The target is the protein component of ribonuclease P from Chloroflexota, part of the enzyme that trims the 5′ ends of precursor tRNAs. Its site combines a helix bearing aromatic side chains, a stretch of β-sheet, and many lysines and arginines.

Target sequence: MRQPLTLTKKADYFSVYQRGKVWRGALIVVRTLPTGLGSTRYGLSVSKKVGNAVIRNRLKRLLREIMRLQVIKPGWDIVFIAQPEAAGADYHELKNSVARLLGQAQLLMNDDKTVNPRFD

Starting minibinder, 89 residues: MVKLLEILSEEDFEFDATMIKIKFTDKDGNERYAKVLGMDSDDNPGILAILVDSPDDPENGQYAEGDEDVEDMTAEEIAEAAIEALKNQ

The two are predicted to dock like this:
Amino acid sequence: MRQPLTLTKKADYFSVYQRGKVWRGALIVVRTLPTGLGSTRYGLSVSKKVGNAVIRNRLKRLLREIMRLQVIKPGWDIVFIAQPEAAGADYHELKNSVARLLGQAQLLMNDDKTVNPRFD
Amino acid sequence: MVKLLEILSEEDFEFDATMIKIKFTDKDGNERYAKVLGMDSDDNPGILAILVDSPDDPENGQYAEGDEDVEDMTAEEIAEAAIEALKNQ
Repeated sequence: MRQPLTLTKKADYFSVYQRGKVWRGALIVVRTLPTGLGSTRYGLSVSKKVGNAVIRNRLKRLLREIMRLQVIKPGWDIVFIAQPEAAGADYHELKNSVARLLGQAQLLMNDDKTVNPRFD
Repeated sequence: MVKLLEILSEEDFEFDATMIKIKFTDKDGNERYAKVLGMDSDDNPGILAILVDSPDDPENGQYAEGDEDVEDMTAEEIAEAAIEALKNQ
């Protein structure tokens, strides 16, 4: 369950765009939708406005490599939308952006953030 | 015949997708409604039209797809592409 599956159907993208929560960064926008399924799926949206085919294919390759390393909570459909500013970003800039947005959305499992029984 | 009657609304998502609501005539001559998503994206380009019972209702699970390049399309062009996809159902 650590590696997310890919989101492939237009209808599943539609659901995420219509009903998902939005987390915006300078390089990446993340839309998240809880599904209640046993797995998490993600899709990439890299518009032709981001750049030519070489730039877009490089971005998709980098984002897929980043996502292979993320440990994400199950039960979500996620769409990553590349901003035009991502065209010039390197791997580390993209990784930091993705990690920050997933953290804001509370989807990461690499740091257990359950309700904390502090000193009471 | 399947034809567009009216574009009821239009909403852009970021720069990569547009959602519109349409009223159209189905193949039996009945007035129907659809939500149409146009995506300008490599991974899932094109048009998805999902039938709804009224403009504000949730989807009923029936849909038609087209793979047109929607880059720089107007809402009218996206709606007509959805009509073409619906004709092929």

All structures and binding changes here are computational predictions, not measurements. Each trial makes substitutions in the best binder so far, called the baseline.

## Trial 1: positions 15 and 16

The variant with tyrosine in place of Phe15 and glycine in place of Asp16 is predicted to bind more strongly. Tyr15 covers less of the target than phenylalanine does, keeping Lys49 and Pro84, while Gly16 uses its backbone to hydrogen-bond to the aspartate's former partners, target Tyr17 and Ser45. Binder Glu14 trades a salt bridge with target Arg31 for a backbone hydrogen bond to Gln83. Glycine's flexibility may help this segment settle, but the two effects cannot be separated. Both substitutions enter the baseline.

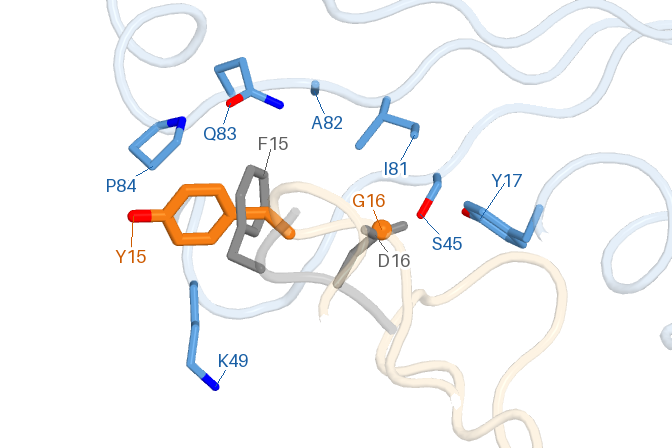
Tyrosine in place of Phe15 and glycine in place of Asp16, with old side chains gray, new ones orange, and target residues including Tyr17, Ser45 and Pro84 blue. The close-ups each come from a single predicted structure, whose polar contacts are dashed; the text follows the consensus of the predictions, so the two can differ.

## Trial 2: positions 14 and 35

With asparagine in place of Glu14 and glutamine in place of Lys35, the design is predicted to bind worse. The salt bridge from position 14 to target Arg24 becomes a hydrogen bond. Gln35 still lies against target Phe14 and now hydrogen-bonds to Gln18. Losing the charge pair is a plausible cost, though either substitution could be responsible.

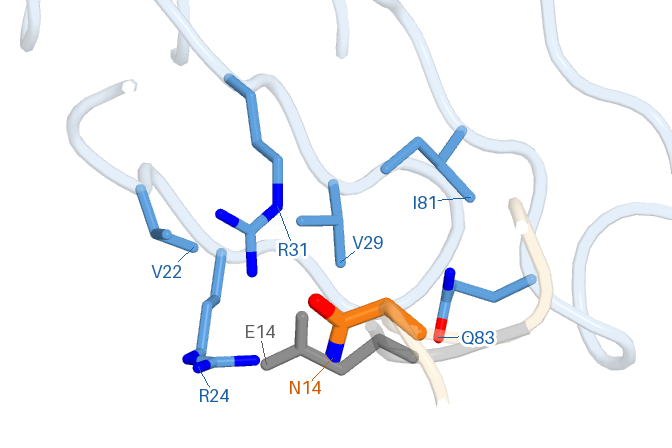
Asparagine in place of Glu14, near target Arg24, Val29 and Gln83.

## Trial 3: positions 39 and 44

When it comes to phenylalanine in place of Met39 and glycine in place of Asn44, modelled binding gets much worse. Phe39 keeps methionine's partners, target Lys10 and Tyr13. Gly44, however, gives up asparagine's packing and its hydrogen bonds to target Lys10 and the Thr8 backbone, which may leave this loop without an anchor.

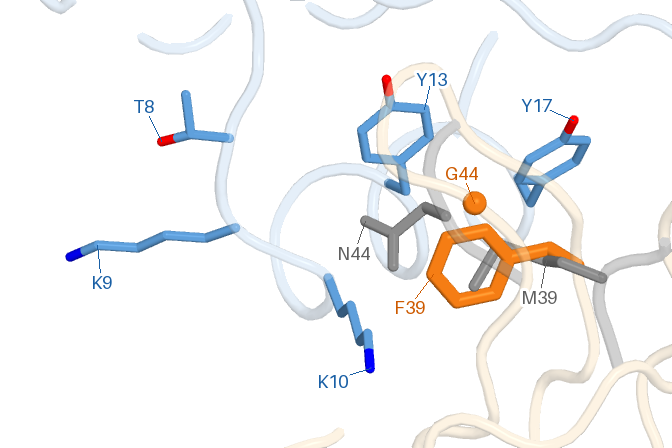
Phenylalanine in place of Met39 and glycine in place of Asn44, near target Thr8, Lys10 and Tyr13.

## Trial 4: positions 13, 16 and 37

Methionine in place of Phe13, with lysine in place of both Gly16 and Leu37: predicted to be a much worse binder. The model finds no reliable placement for it. All three original residues contact target Tyr17, so I suspect that losing a ring and adding two positive charges suits neither this aromatic patch nor its basic surroundings.

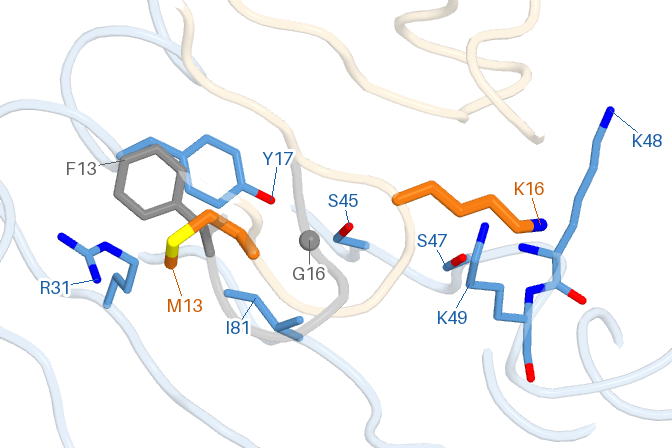
Methionine in place of Phe13 and lysine in place of Gly16, laid onto the baseline pose near target Tyr17, Arg31 and Ser45.

## Trial 5: positions 17, 42 and 71

The variant with tyrosine in place of Ala17, methionine in place of Asp42 and tryptophan in place of Glu71 is expected to bind far less strongly. The new tyrosine still meets target Tyr17. Met42 only grazes target Lys60, where aspartate pairs with both Lys60 and Arg56. Trp71 rests on target Lys48 and Arg56 but forfeits the Lys48 salt bridge. Bulk seems a poor exchange for these charge pairs.

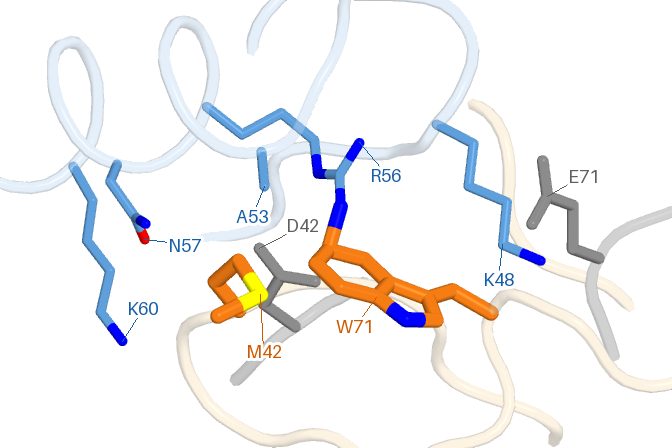
Methionine in place of Asp42 and tryptophan in place of Glu71, near target Lys48, Arg56 and Lys60.

## Trial 6: positions 46 and 69

As for serine in place of Gly46 and glutamine in place of Asp69, predicted binding ends up much weaker. Position 46 only brushes target Lys10 either way, while Gln69 loses the salt bridge to target Lys48. The missing charge may matter, and serine might also strain a loop shaped around glycine.

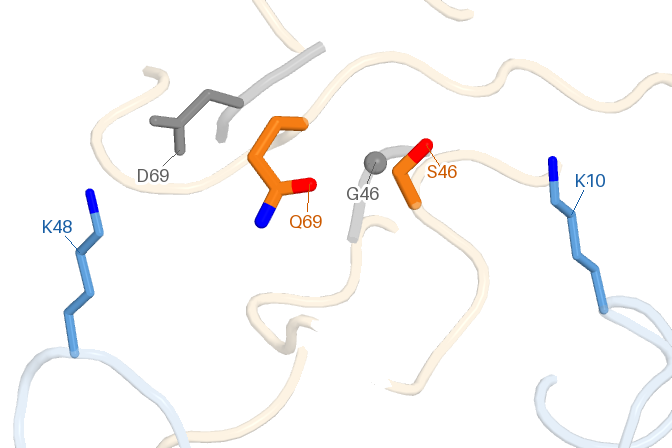
Glutamine in place of Asp69 and serine in place of Gly46, with target Lys10 and Lys48.

## Trial 7: positions 19 and 65

With tryptophan in place of Met19 and aspartate in place of Glu65, computed binding gets much worse, and the binder's position becomes uncertain. In the baseline, Met19 lies against target Phe14 and Gln18, and Glu65 against target Lys10. The indole may be too large or the aspartate too short, but there are no dependable contacts to decide it.

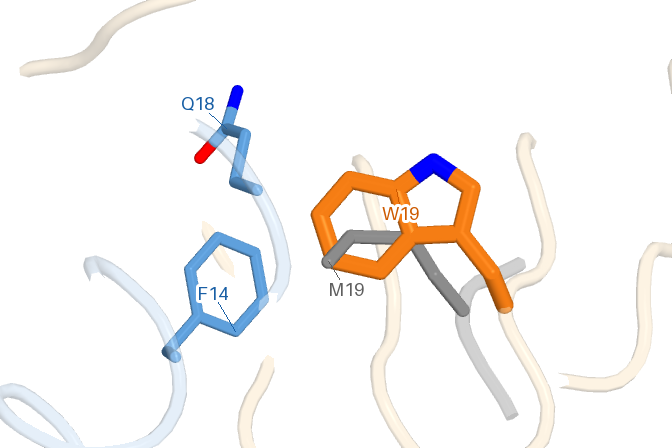
Tryptophan in place of Met19, near target Phe14 and Gln18.

## Trial 8: positions 13 and 57

Tryptophan in place of Phe13 and threonine in place of Asp57 are predicted to make a much worse binder. Trp13 keeps target Tyr17 but loses Arg31, and neighbouring binder residues lose contacts with target Gln83 and Lys49. Position 57 has no stable target contact in either form. The larger ring may displace the adjoining loop, though threonine could act through the fold.

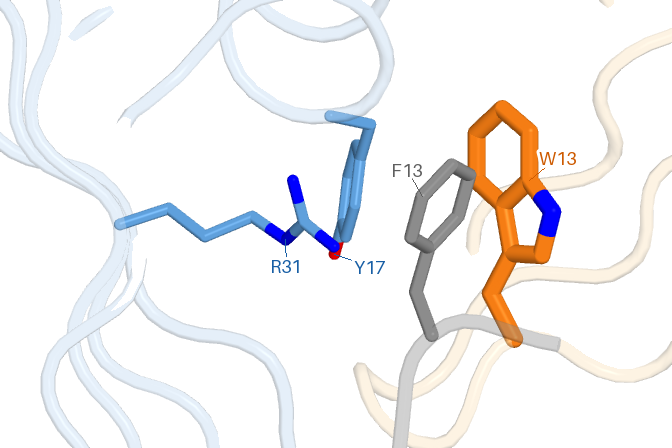
Tryptophan in place of Phe13, near target Tyr17 and Arg31.

## Trial 9: positions 19 and 44

The variant with valine in place of Met19 and serine in place of Asn44 is expected to bind far less strongly. Val19 retains target Phe14 and Gln18. Ser44 touches target Tyr13 but lacks asparagine's hydrogen bonds to Thr8 and Lys10. Together with trial 3, this suggests that the amide's reach matters, although neither trial isolates it.

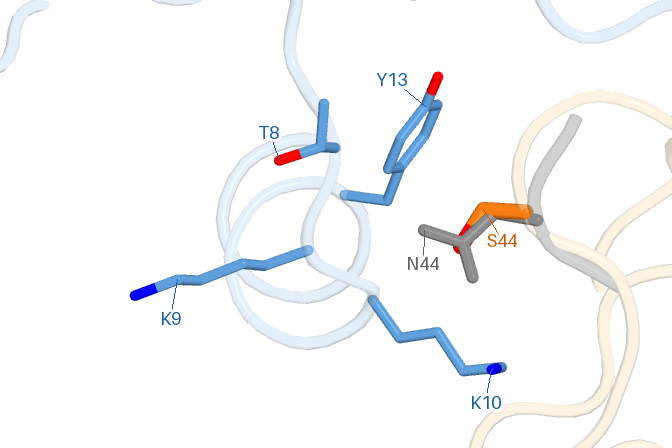
Serine in place of Asn44, near target Thr8, Lys10 and Tyr13.

## Trial 10: positions 15 and 37

Given histidine in place of Tyr15 and tyrosine in place of Leu37, modelled binding ends up much worse. No convincing complex emerges. In the baseline, Tyr15 covers target Lys49 and Pro84, and Leu37 meets target Phe14 and Tyr17. Histidine may offer too little nonpolar surface, or tyrosine may crowd the target's rings.

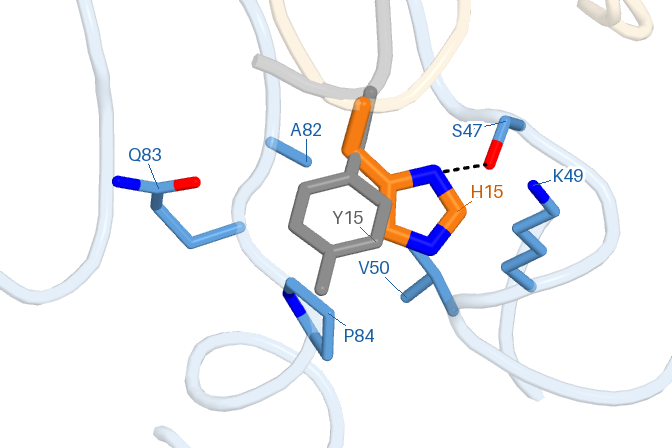
Histidine in place of Tyr15, near target Lys49, Gln83 and Pro84.

## Trial 11: positions 43 and 72

When it comes to tyrosine in place of Asp43 and tryptophan in place of Asp72, predicted binding gets much worse. The baseline has salt bridges from Asp43 to target Lys60 and Arg64, and from Asp72 to target Lys49. Removing both acids may cost too much attraction, but the variant cannot be placed reliably enough to tell.

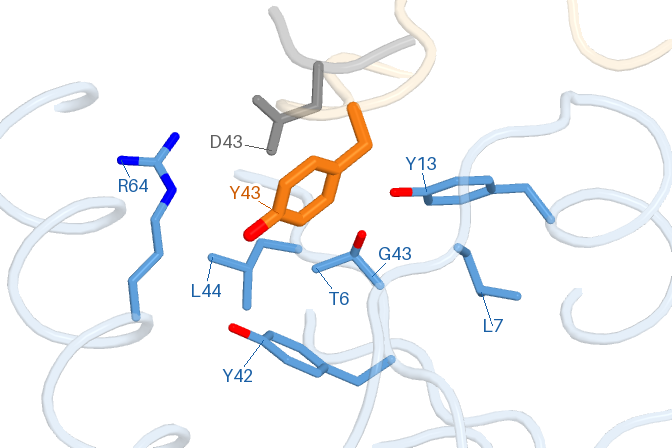
Tyrosine in place of Asp43, near target Thr6, Tyr42 and Arg64.

## Trial 12: positions 35 and 69

Glutamate in place of both Lys35 and Asp69: expected to be a worse binder. Glu69 preserves the salt bridge to target Lys48, and Glu35 stays on target Phe14 while hydrogen-bonding to Gln18. As in trial 2, replacing Lys35 coincides with binder Glu59 leaving target Phe14, so the lysine may help organize this patch.

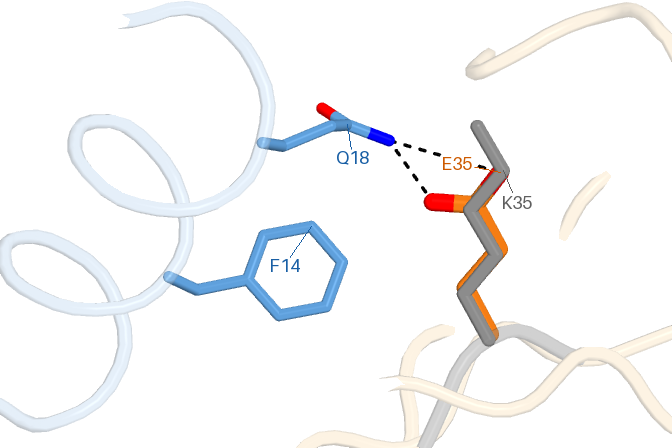
Glutamate in place of Lys35, near target Phe14 and Gln18.

## Trial 13: positions 14, 40 and 43

The variant with aspartate in place of Glu14, glutamate in place of Asp40 and phenylalanine in place of Asp43 is predicted to bind more strongly. Asp14 keeps the salt bridge to target Arg24. Position 40 moves from target Ser47 and Lys48 to hydrogen bonds with Ser45 and the Val46 backbone. Phe43 gives up salt bridges to target Lys60 and Arg64 to lie on Thr6 and Gly43.

Nearby, binder Ser41 gains a hydrogen bond to target Tyr13, while binder Gly16 loses its backbone hydrogen bonds. The new packing and hydrogen bonds apparently outweigh the losses, and all three substitutions join the baseline.

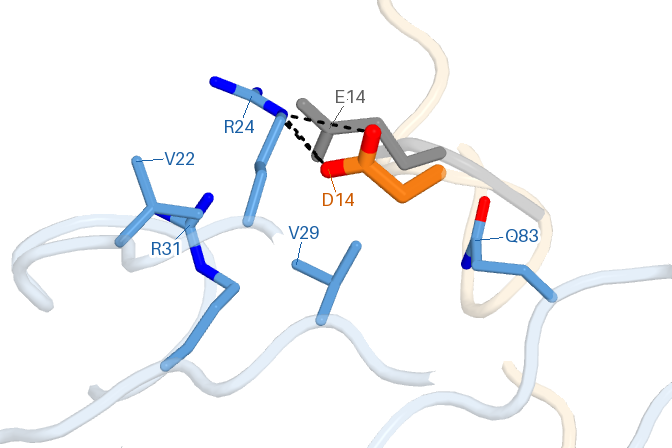
Aspartate in place of Glu14, near target Arg24, Val29 and Gln83.

## Trial 14: positions 15, 39 and 43

As for isoleucine in place of Tyr15, leucine in place of Met39 and serine in place of Phe43, modelled binding ends up much weaker. Ile15 keeps tyrosine's partners, Leu39 exchanges target Lys10 for Tyr17, and Ser43 hydrogen-bonds to the target's Leu44 backbone instead of covering Thr6 and Gly43. Losing the rings may hurt, but the whole binder shifts, obscuring the cause.

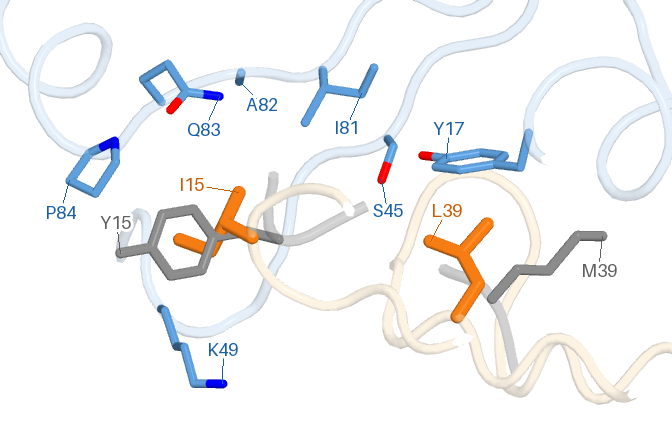
Isoleucine in place of Tyr15 and leucine in place of Met39, near target Tyr17, Lys49 and Pro84.

## Trial 15: positions 50, 69 and 71

With arginine in place of Ile50, serine in place of Asp69 and methionine in place of Glu71, computed binding gets worse. Arg50 still contacts target Phe14. At target Lys48, Ser69 loses the salt bridge, and Met71 keeps the packing but loses the hydrogen bond to its backbone. A less negative binder plausibly suits this basic target less well.

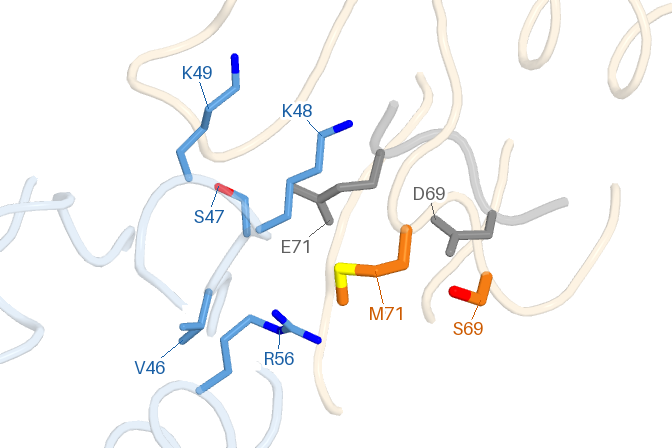
Methionine in place of Glu71 and serine in place of Asp69, near target Ser47 and Lys48.

## Trial 16: positions 14, 44 and 47

Leucine in place of Asp14, aspartate in place of Asn44 and glutamate in place of Ile47 are predicted to give a much worse binder, with no trustworthy pose. Leucine cannot pair with target Arg24, and aspartate lacks the amide that donates to the target's Thr8 backbone. Ile47 scarcely reaches target Lys10, so a charge there might instead disturb the binder's fold.

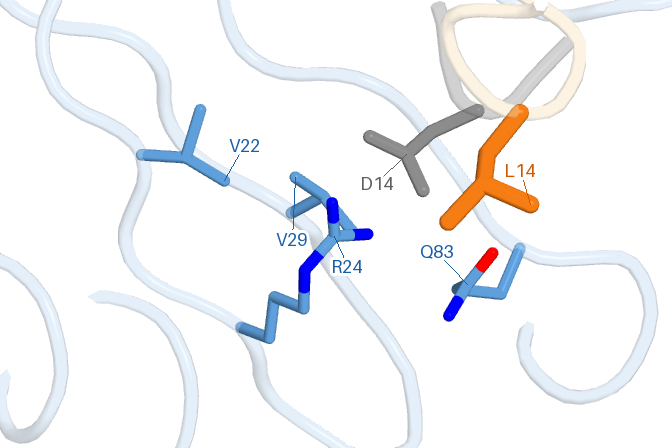
Leucine in place of Asp14, near target Arg24, Val29 and Gln83.

## Trial 17: positions 19 and 40

The variant with isoleucine in place of Met19 and aspartate in place of Glu40 is expected to bind more strongly. Ile19 stays on target Phe14. Asp40, the starting residue restored, keeps glutamate's side-chain hydrogen bonds to target Ser45 and Val46, and binder Phe43 now also reaches target Tyr42. Less flexible side chains may hold similar contacts at lower entropic cost. Both substitutions are kept.

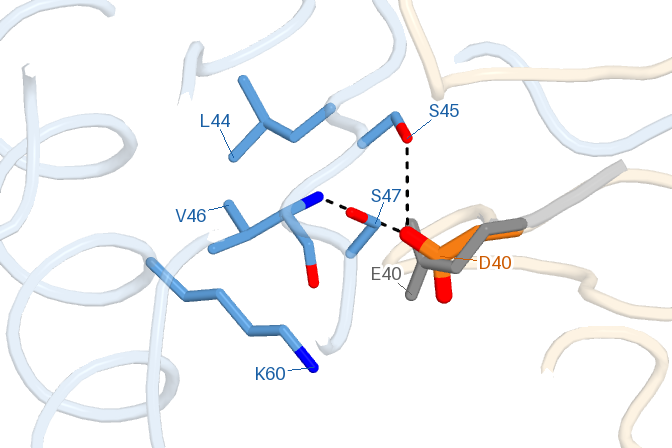
Aspartate in place of Glu40, near target Ser45, Val46 and Ser47.

## Trial 18: positions 37 and 42

With valine in place of Leu37 and asparagine in place of Asp42, the design is expected to bind much worse. Val37 still touches target Phe14. Asn42 retains the backbone pairing with target Leu44, but salt bridges to Lys60 and Arg64 give way to a hydrogen bond with Lys60. Binder Asp40 also loses its hydrogen bonds. As in trial 5, lost charge is a likely contributor.

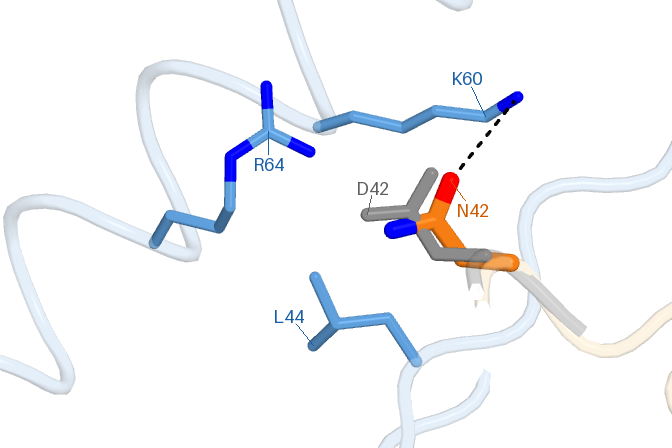
Asparagine in place of Asp42, near target Leu44, Lys60 and Arg64.

## What the target wants

The best design comes from trial 17 and is predicted to bind far better than the start, from which it differs by Asp14, Tyr15, Gly16, Ile19 and Phe43.

Its sequence: MVKLLEILSEEDFDYGATIIKIKFTDKDGNERYAKVLGMDSDFNPGILAILVDSPDDPENGQYAEGDEDVEDMTAEEIAEAAIEALKNQ

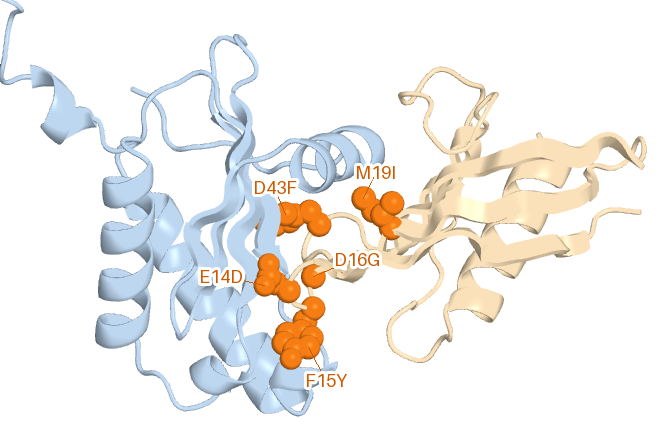
The final complex, with the target pale blue, the binder pale orange, and side chains that differ from the start as orange spheres.

Because substitutions come in groups, preferences at single positions remain inferences. The predictions favor a nonpolar binder face over target Tyr13, Phe14 and Tyr17, built from Phe13, Ala17, Ile19, Leu37, Met39, Leu48 and Ile50, with Lys35 alongside. They also favor binder rings at 15 and 43, glycine at 16, and Asn44 hydrogen-bonding to target Thr8 and Lys10.

Around this face they favor acids: binder position 14 for target Arg24, 40 for Ser45 and the Val46 backbone, 42 for Lys60 and Arg64, and 69, 71 and 72 for Lys48. Binder Asp43 is the one acid removed in an improving trial despite making salt bridges. Otherwise, the predictions argue against neutralizing paired acids, replacing Asn44, or putting larger rings at binder positions 13, 19 and 37.